Substitutions in a minibinder against a Nocardia DUF397 protein

The target is a DUF397 domain-containing protein from Nocardia, possibly a single domain of it.

Target sequence: MTPTIRPRWTISSHSGGNGGECVEVDLVSDPVRIRDTKFQRNPRNKGKAQPQIAVPANLWPEVCNLAVSMVSRQVSDALSVTIHPDGSATFSGRQATLFYTPAEMDAFAKGVVDGEFDLS

Starting binder sequence: NPHSKRRKEYIKREIKEIERKLKWLREIYARLASRGMSSPRMKELARALRENIKELQKELEELKKLA

In silico complex, binder last:
Amino acid sequence: MTPTIRPRWTISSHSGGNGGECVEVDLVSDPVRIRDTKFQRNPRNKGKAQPQIAVPANLWPEVCNLAVSMVSRQVSDALSVTIHPDGSATFSGRQATLFYTPAEMDAFAKGVVDGEFDLS
Amino acid sequence: NPHSKRRKEYIKREIKEIERKLKWLREIYARLASRGMSSPRMKELARALRENIKELQKELEELKKLA
């Protein structure tokens, strides 16, 4: 019997104290999953499935590097990272598009540098 | 000439945006350097940051000639 891997959502330790504006990453699953904590805070989204972007584990380091270096790229035919002039970013996948503010991207990038989003 | 004035204002805005981005990239690079850059992942990240900083610095210098 192989137990089902449950997602475990990591946020940067550099995120603000409110916890409601964070890049959330499931580093346990393959593919890696990214979601937006802001989605559930909007009452219009009550009952809706939370959008996620799947990032194959072999592409996750590239995604992290793009975020840290503020470089836009189509990572694969199914995945792109767009860094906007103000430091915000759009992550586009097959099933979802996620937007992150400059503060969220700053916290995420610091977490990446600190190794908080490394795959084990 | 209103076209020339608008172009110069656009260039000044671009300069400020690049300067802000460079400040951020240099701060992140300093954070990365303080952690030792010992792994292949850290070395690749350092290379990517250096290349982006170099490209943006070059673009900034060219824009300043036009301002």

Every structure and every effect on binding described here is a computer prediction, not a measurement.

The first mutant makes the substitutions L25A and R41Q in the template, the best binder so far. Leu25, in helix 1, rests against the target's Ser69 and Met70. Arg41, in helix 2, forms a salt bridge with the target's Asp118 and a hydrogen bond to its Val112 backbone. Might this mutant be expected to bind more poorly? Yes, far poorer binding is expected. No reliable placement on the target emerges. Lost nonpolar bulk, lost charge or both could be responsible.

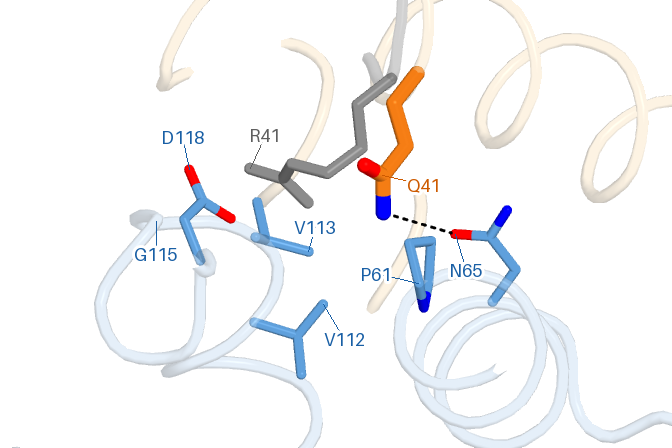
R41Q near the target's Val112 and Asp118, with the old side chain gray, the new one orange and target residues blue. These views use one predicted model apiece and draw its polar contacts as dashes; the discussion ignores those that don't recur across predictions.

E44G removes a helix 2 side chain that only grazes the target's Asn65. Is it true that mutant and template should bind about equally? False; the mutant is predicted to bind better and becomes the template. Gly44 has no lasting contact with the target, so contacts do not explain the gain.

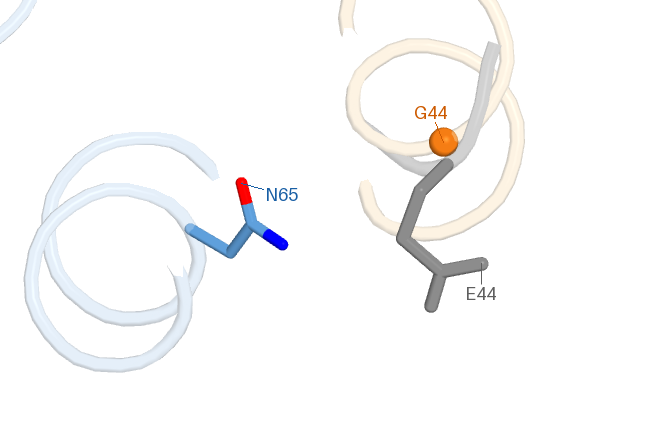
E44G beside the target's Asn65.

L25N puts a polar amide in place of the leucine lying against the target's Ser69 and Met70. Is complex formation predicted to be favoured or disfavoured? Strongly disfavoured. The mutant finds no convincing binding arrangement. Changing position 25 alone is thus enough, probably because methionine is better matched by a sizeable nonpolar neighbour.

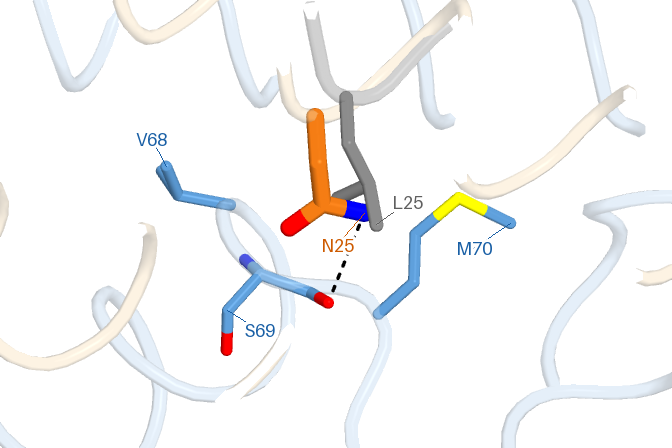
L25N with the target's Val68, Ser69 and Met70.

M42A shortens a helix 2 residue that just brushes the target's Val113. Should this hurt or help binding? It helps, in the prediction, and Ala42 joins the template. The alanine makes no persistent target contact. It may suit the helix well, but the interface offers no clear explanation.

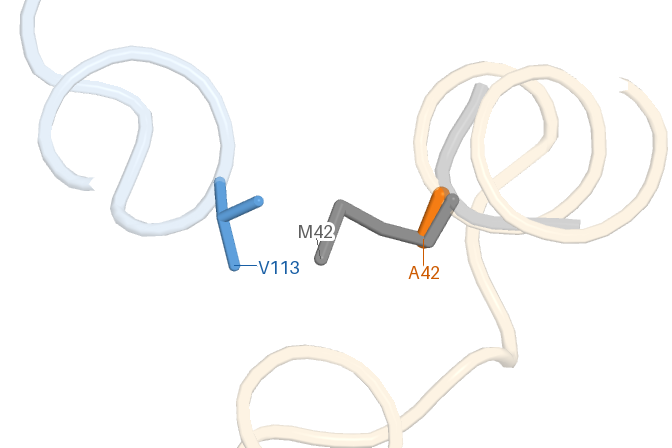
M42A near the target's Val113.

L25H and R41H replace the leucine against the target's Ser69 and Met70 and the arginine linked to its Val112 and Asp118. Is predicted binding impaired? Yes, severely. His25 hydrogen-bonds to the Ser69 backbone but leaves Met70, while His41 turns to the target's Pro61 and Asn65. The binder's Lys21 also loses Met70, and its Trp24 loses Val68 and Asp106. The new hydrogen bonds seem poor compensation, though the blame cannot be divided between the histidines.

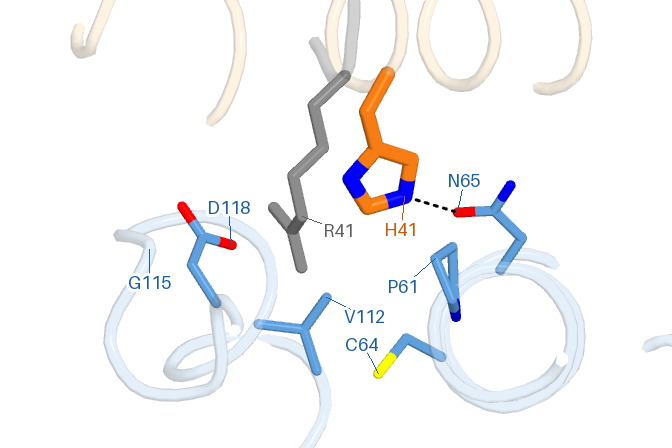
R41H among the target's Pro61, Asn65, Val112 and Asp118.

R41I alone swaps in a branched hydrocarbon for the arginine that reaches the target's Asp118 and Val112 backbone. Might the mutant be expected to bind more poorly? Yes, much more poorly. Ile41 keeps no stable hold on the target, and the binder's Arg35 and Asn52 slip away from Val113 and Val71, respectively. This template appears to depend on polar links that isoleucine cannot make.

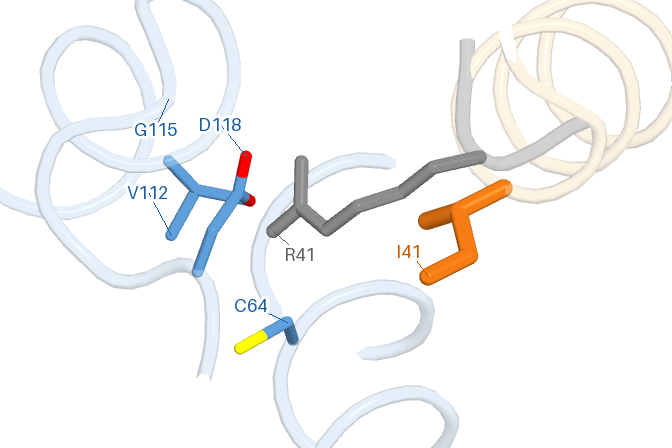
R41I with the target's Val112, Gly115 and Asp118.

R41K offers a different basic side chain where arginine meets the target's Asp118 and Val112. True or false: mutant and template should bind about equally? True; the predictions are similar, and Arg41 stays. Lysine reproduces the salt bridge and the backbone hydrogen bond, suggesting that a positive charge on a long, flexible arm is enough here.

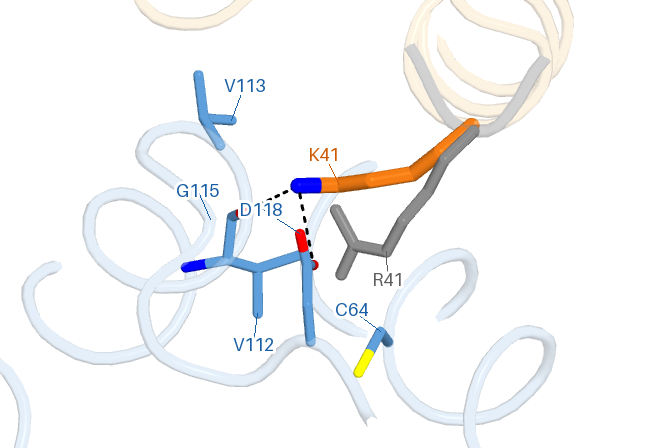
R41K with the target's Val112, Val113 and Asp118.

R31S cuts back a helix 1 arginine that hydrogen-bonds to the target's His14, lies along Lys110 and Val113, and pairs with Asp114. Does the prediction favour or disfavour complex formation? It disfavours it heavily, yielding no dependable bound structure. Serine presumably lacks both the reach and the charge to connect the His14 loop with the helix bearing Asp114.

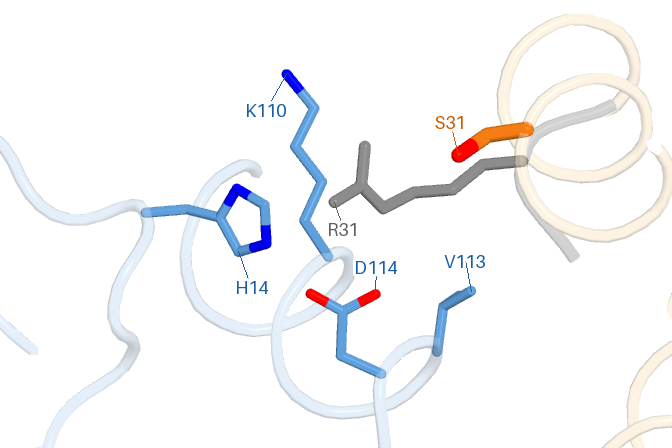
R31S with the target's His14, Lys110, Val113 and Asp114.

L45N makes a polar residue of the helix 2 leucine that sits against the target's Asn65, Val68 and Val112. Would it be expected to hurt or help? It helps predicted binding and is carried forward. Asn45 hydrogen-bonds to Asn65 through side chain and backbone, and touches Val113. The binder's Ala48 now meets Asn65, and Arg41 shifts its backbone partner from Val112 to Val113, while Arg35 leaves Val113 and Leu49 leaves Ser69. An amide can both donate and accept hydrogen bonds, which plausibly suits Asn65 better than leucine does.

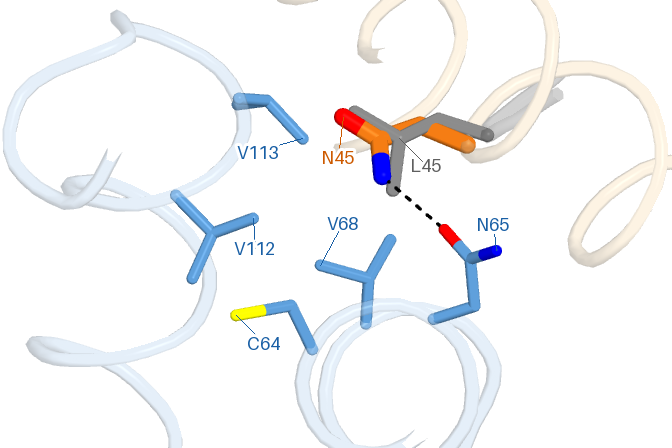
L45N with the target's Asn65, Val68, Val112 and Val113.

R41I is now made in the Asn45 template, where Arg41 bonds to the target's Val113 backbone and Asp118. Is binding predicted to be impaired? No, it is preserved, and the template stands. Ile41 leans on Asp118 without a salt bridge. The binder's Arg35 picks up a hydrogen bond to the Val113 backbone, Leu49 regains Ser69, and Asn45 gains Val68 but loses its backbone bond to Asn65. Only position 45 differs from the earlier R41I mutant, so Asn45 apparently relieves the dependence on a charge at 41.

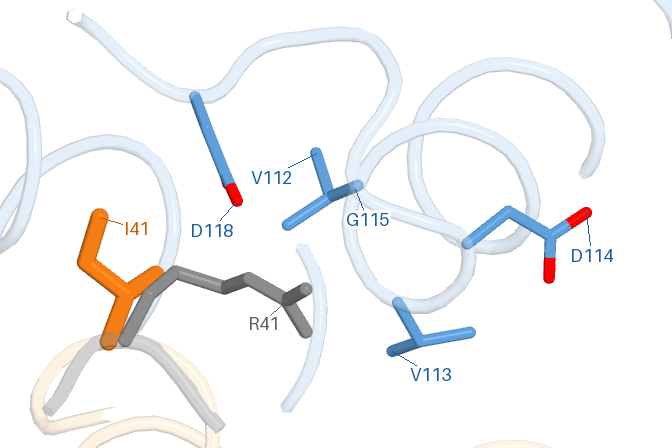
R41I with the target's Val113, Asp114 and Asp118.

L49I and N52K both alter helix 2, where Leu49 touches the target's Val68, and Asn52 contacts its Val71 and hydrogen-bonds to the Ser69 backbone. Might this mutant be expected to bind more poorly? No; it should bind better, and both substitutions enter the template. Ile49 covers Val68 and Ser69, while Lys52 lies along Ser69 and Val71 without the hydrogen bond. The binder's Ile28 also gains Ala109 and Val113, and Asn45 meets Val68. A snugger fit may be the reason, but neither substitution can be credited alone.

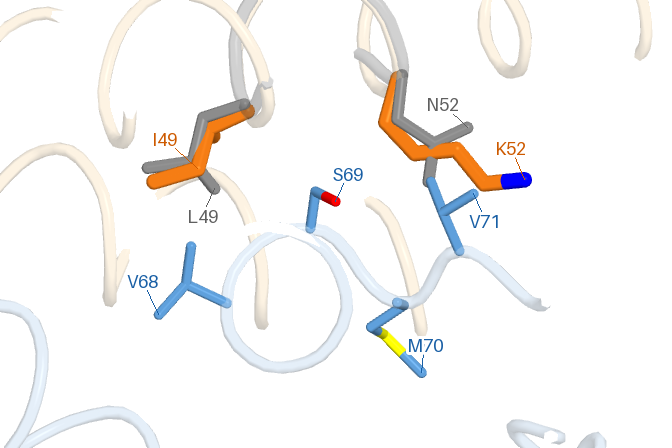
L49I and N52K with the target's Val68, Ser69, Met70 and Val71.

L32V shortens the helix 1 leucine resting on the target's Val113. Is it true that mutant and template should bind about equally? False; the mutant is predicted to bind worse. Val32 still touches Val113, and the binder's Arg35 gains a bond to the Asp114 backbone. In helix 2, however, Asn45 loses a hydrogen bond to Asn65, Ala48 leaves that residue, and Lys52 leaves Ser69. Leucine's length may help seat the whole binder.

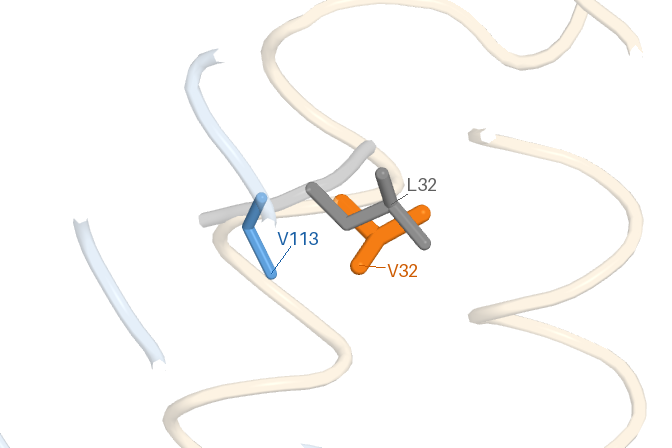
L32V beside the target's Val113.

R41V puts a small nonpolar residue in place of the arginine bonded to the target's Val113 backbone and Asp118. Is the modelled complex favoured or disfavoured? Neither; its formation is about unchanged, and Arg41 remains. Val41 hardly reaches Asp118. The binder's Arg35 adds a bond to the Asp114 backbone, while Ile28 loses Ala109, Lys110 and Val113. The charge again seems dispensable alongside Asn45, though it is unclear why the Ile28 losses cost so little.

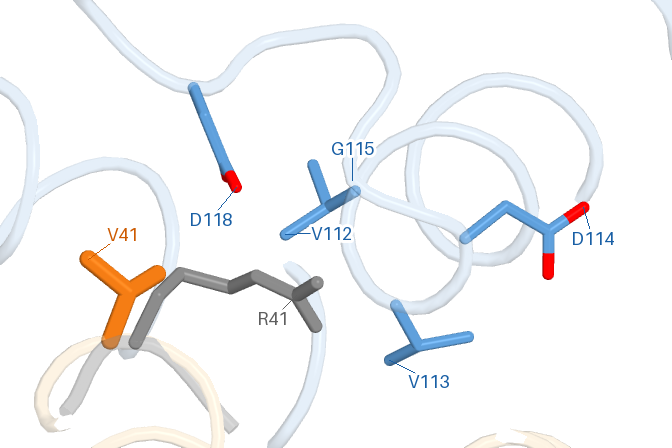
R41V with the target's Val113, Asp114 and Asp118.

R41L tries a longer hydrocarbon in place of the same links to the target's Val113 and Asp118. Should it hurt or help? Neither, by the prediction, so the template is kept. Leu41 nestles against the target's Pro61 and Asp118. The binder's Arg35 trades its Asp114 salt bridge for a bond to that residue's backbone, Asn45 loses its backbone bond to Asn65, and Ala48 draws away from Asn65. Position 41 appears permissive in this setting.

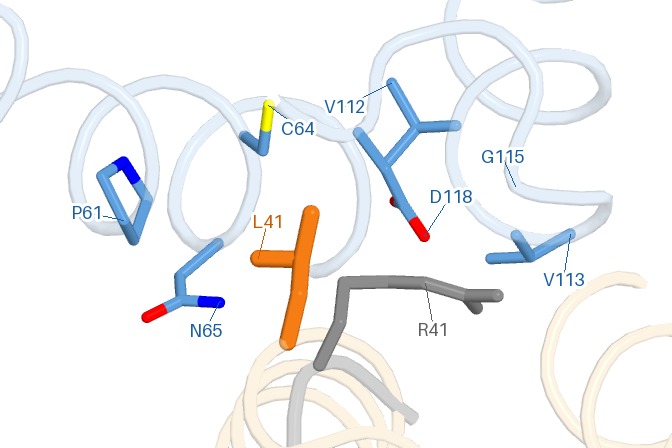
R41L with the target's Pro61, Val113 and Asp118.

L32A leaves only a methyl group where leucine meets the target's Val113. Is predicted binding impaired? Yes, it is weakened. Ala32 remains in contact with Val113, but hydrogen bonds disappear between the binder's Arg31 and His14, between Arg41 and Val113, and between the Asn45 backbone and Asn65. As with valine, merely touching Val113 seems insufficient; leucine's bulk may keep the surrounding polar groups aligned.

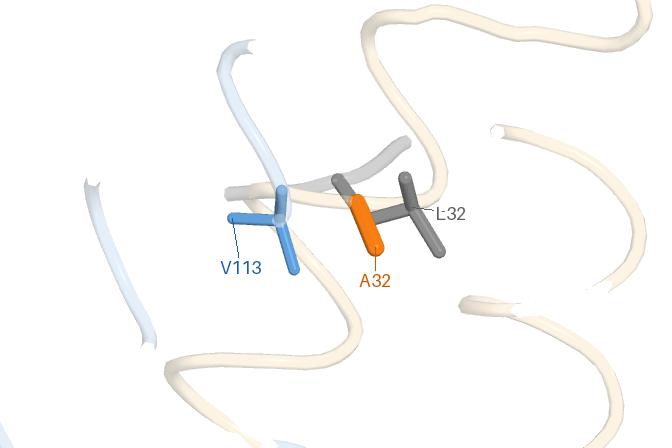
L32A beside the target's Val113.

R35W and N45W put tryptophan in each helix. Arg35 forms a salt bridge with the target's Asp114, and Asn45 hydrogen-bonds to its Asn65 and touches Val68. Might the mutant be expected to bind more poorly? Yes, far more poorly. The binder settles in a different position, with Trp35 on the target's Val71 and Trp45 against Val68, Met70 and Ala109. The large rings probably cannot stand in for the original polar pairings, although their separate effects are unknown.

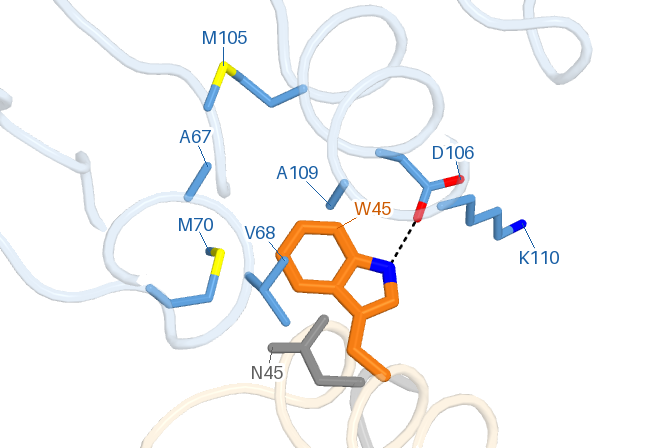
N45W with the target's Val68, Met70 and Ala109, the template overlaid on the mutant's pose.

I28Q and I49V change the helix 1 isoleucine against the target's Ala109, Lys110 and Val113, and the helix 2 isoleucine against its Val68 and Ser69. True or false: mutant and template should bind about equally? False; weaker binding is predicted. Val49 keeps its partners, but Gln28 only skims Lys110 and Val113. The binder's Arg41 gains Pro61 and loses its Val113 hydrogen bond, while Ala48 and the Asn45 backbone release Asn65. Glutamine may fit this largely nonpolar patch badly, but valine could contribute too.

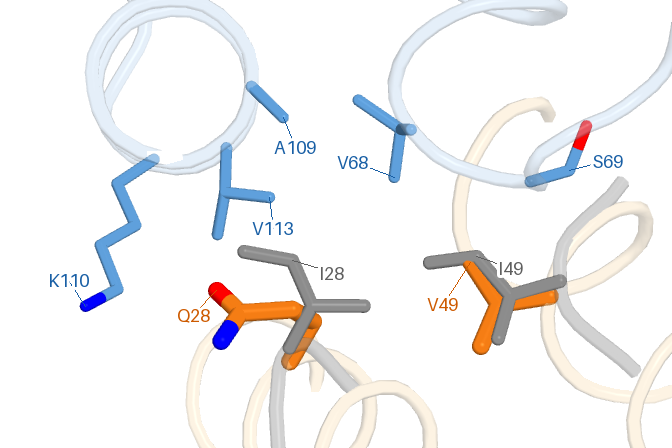
I28Q and I49V with the target's Val68, Ser69, Ala109, Lys110 and Val113.

I28A alone trims the isoleucine covering the target's Ala109, Lys110 and Val113. Is complex formation expected to be favoured or disfavoured? Disfavoured, so Ile28 stays. Ala28 scarcely reaches Val113. The binder's Arg31 leaves Lys110, Arg41 loses its Val113 hydrogen bond, and Arg35 exchanges its Asp114 salt bridge for a backbone bond. Together with the glutamine mutant, this suggests a need for nonpolar bulk at position 28.

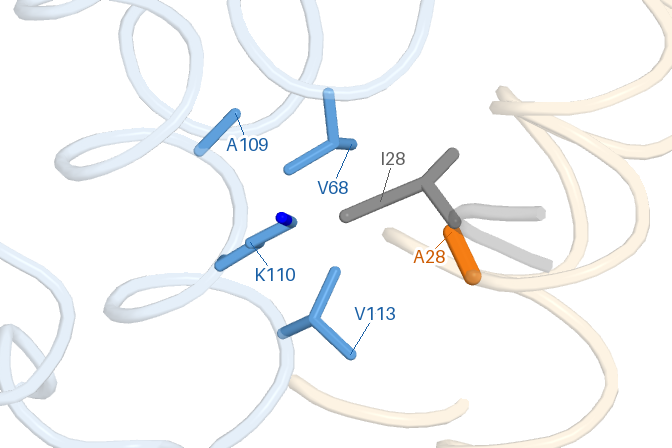
I28A with the target's Ala109, Lys110 and Val113.

The best design overall carries M42A, E44G, L45N, L49I and N52K. It is predicted to bind far better than the starting binder, with a confidently modelled interface.

Final binder sequence: NPHSKRRKEYIKREIKEIERKLKWLREIYARLASRGMSSPRAKGNARAIREKIKELQKELEELKKLA

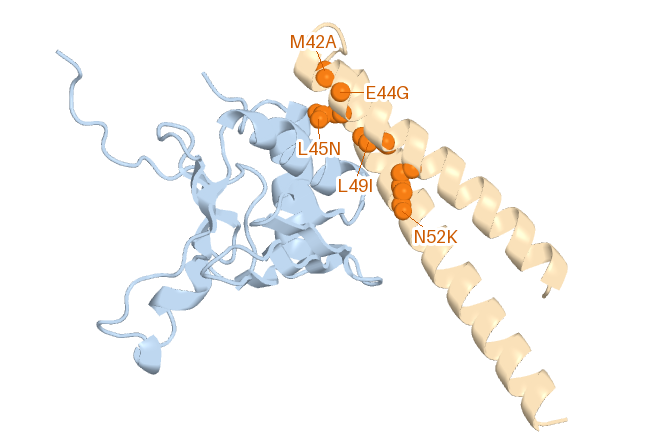
The whole final complex, with the target pale blue, the binder pale orange and side chains that differ from the start as orange spheres.

What does this target want from a binder? In helix 1, the predictions favour substantial nonpolar side chains: Leu25 against the target's Ser69 and Met70, Ile28 against Ala109 and Val113, and Leu32 against Val113. They also favour the long, basic Arg31, reaching the target's His14 and Asp114. The binder's Lys21 and Trp24 lie against Met70 and its Arg35 pairs with Asp114, but the first two are untested and Arg35 is never changed alone.

In helix 2, the predictions favour a compact hydrogen-bonding residue, Asn45, opposite the target's Asn65, and Ile49 with Lys52 as a pair along Val68, Ser69 and Val71. Small residues do better at the peripheral positions 42 and 44, for unclear reasons. Position 41 appears to need arginine or lysine for the target's Asp118 while the binder has Leu45, but accepts isoleucine, valine or leucine once Asn45 is present.

The predictions argue against a polar residue at 25, shrinking 28, 31 or 32, and placing tryptophans at 35 and 45 together.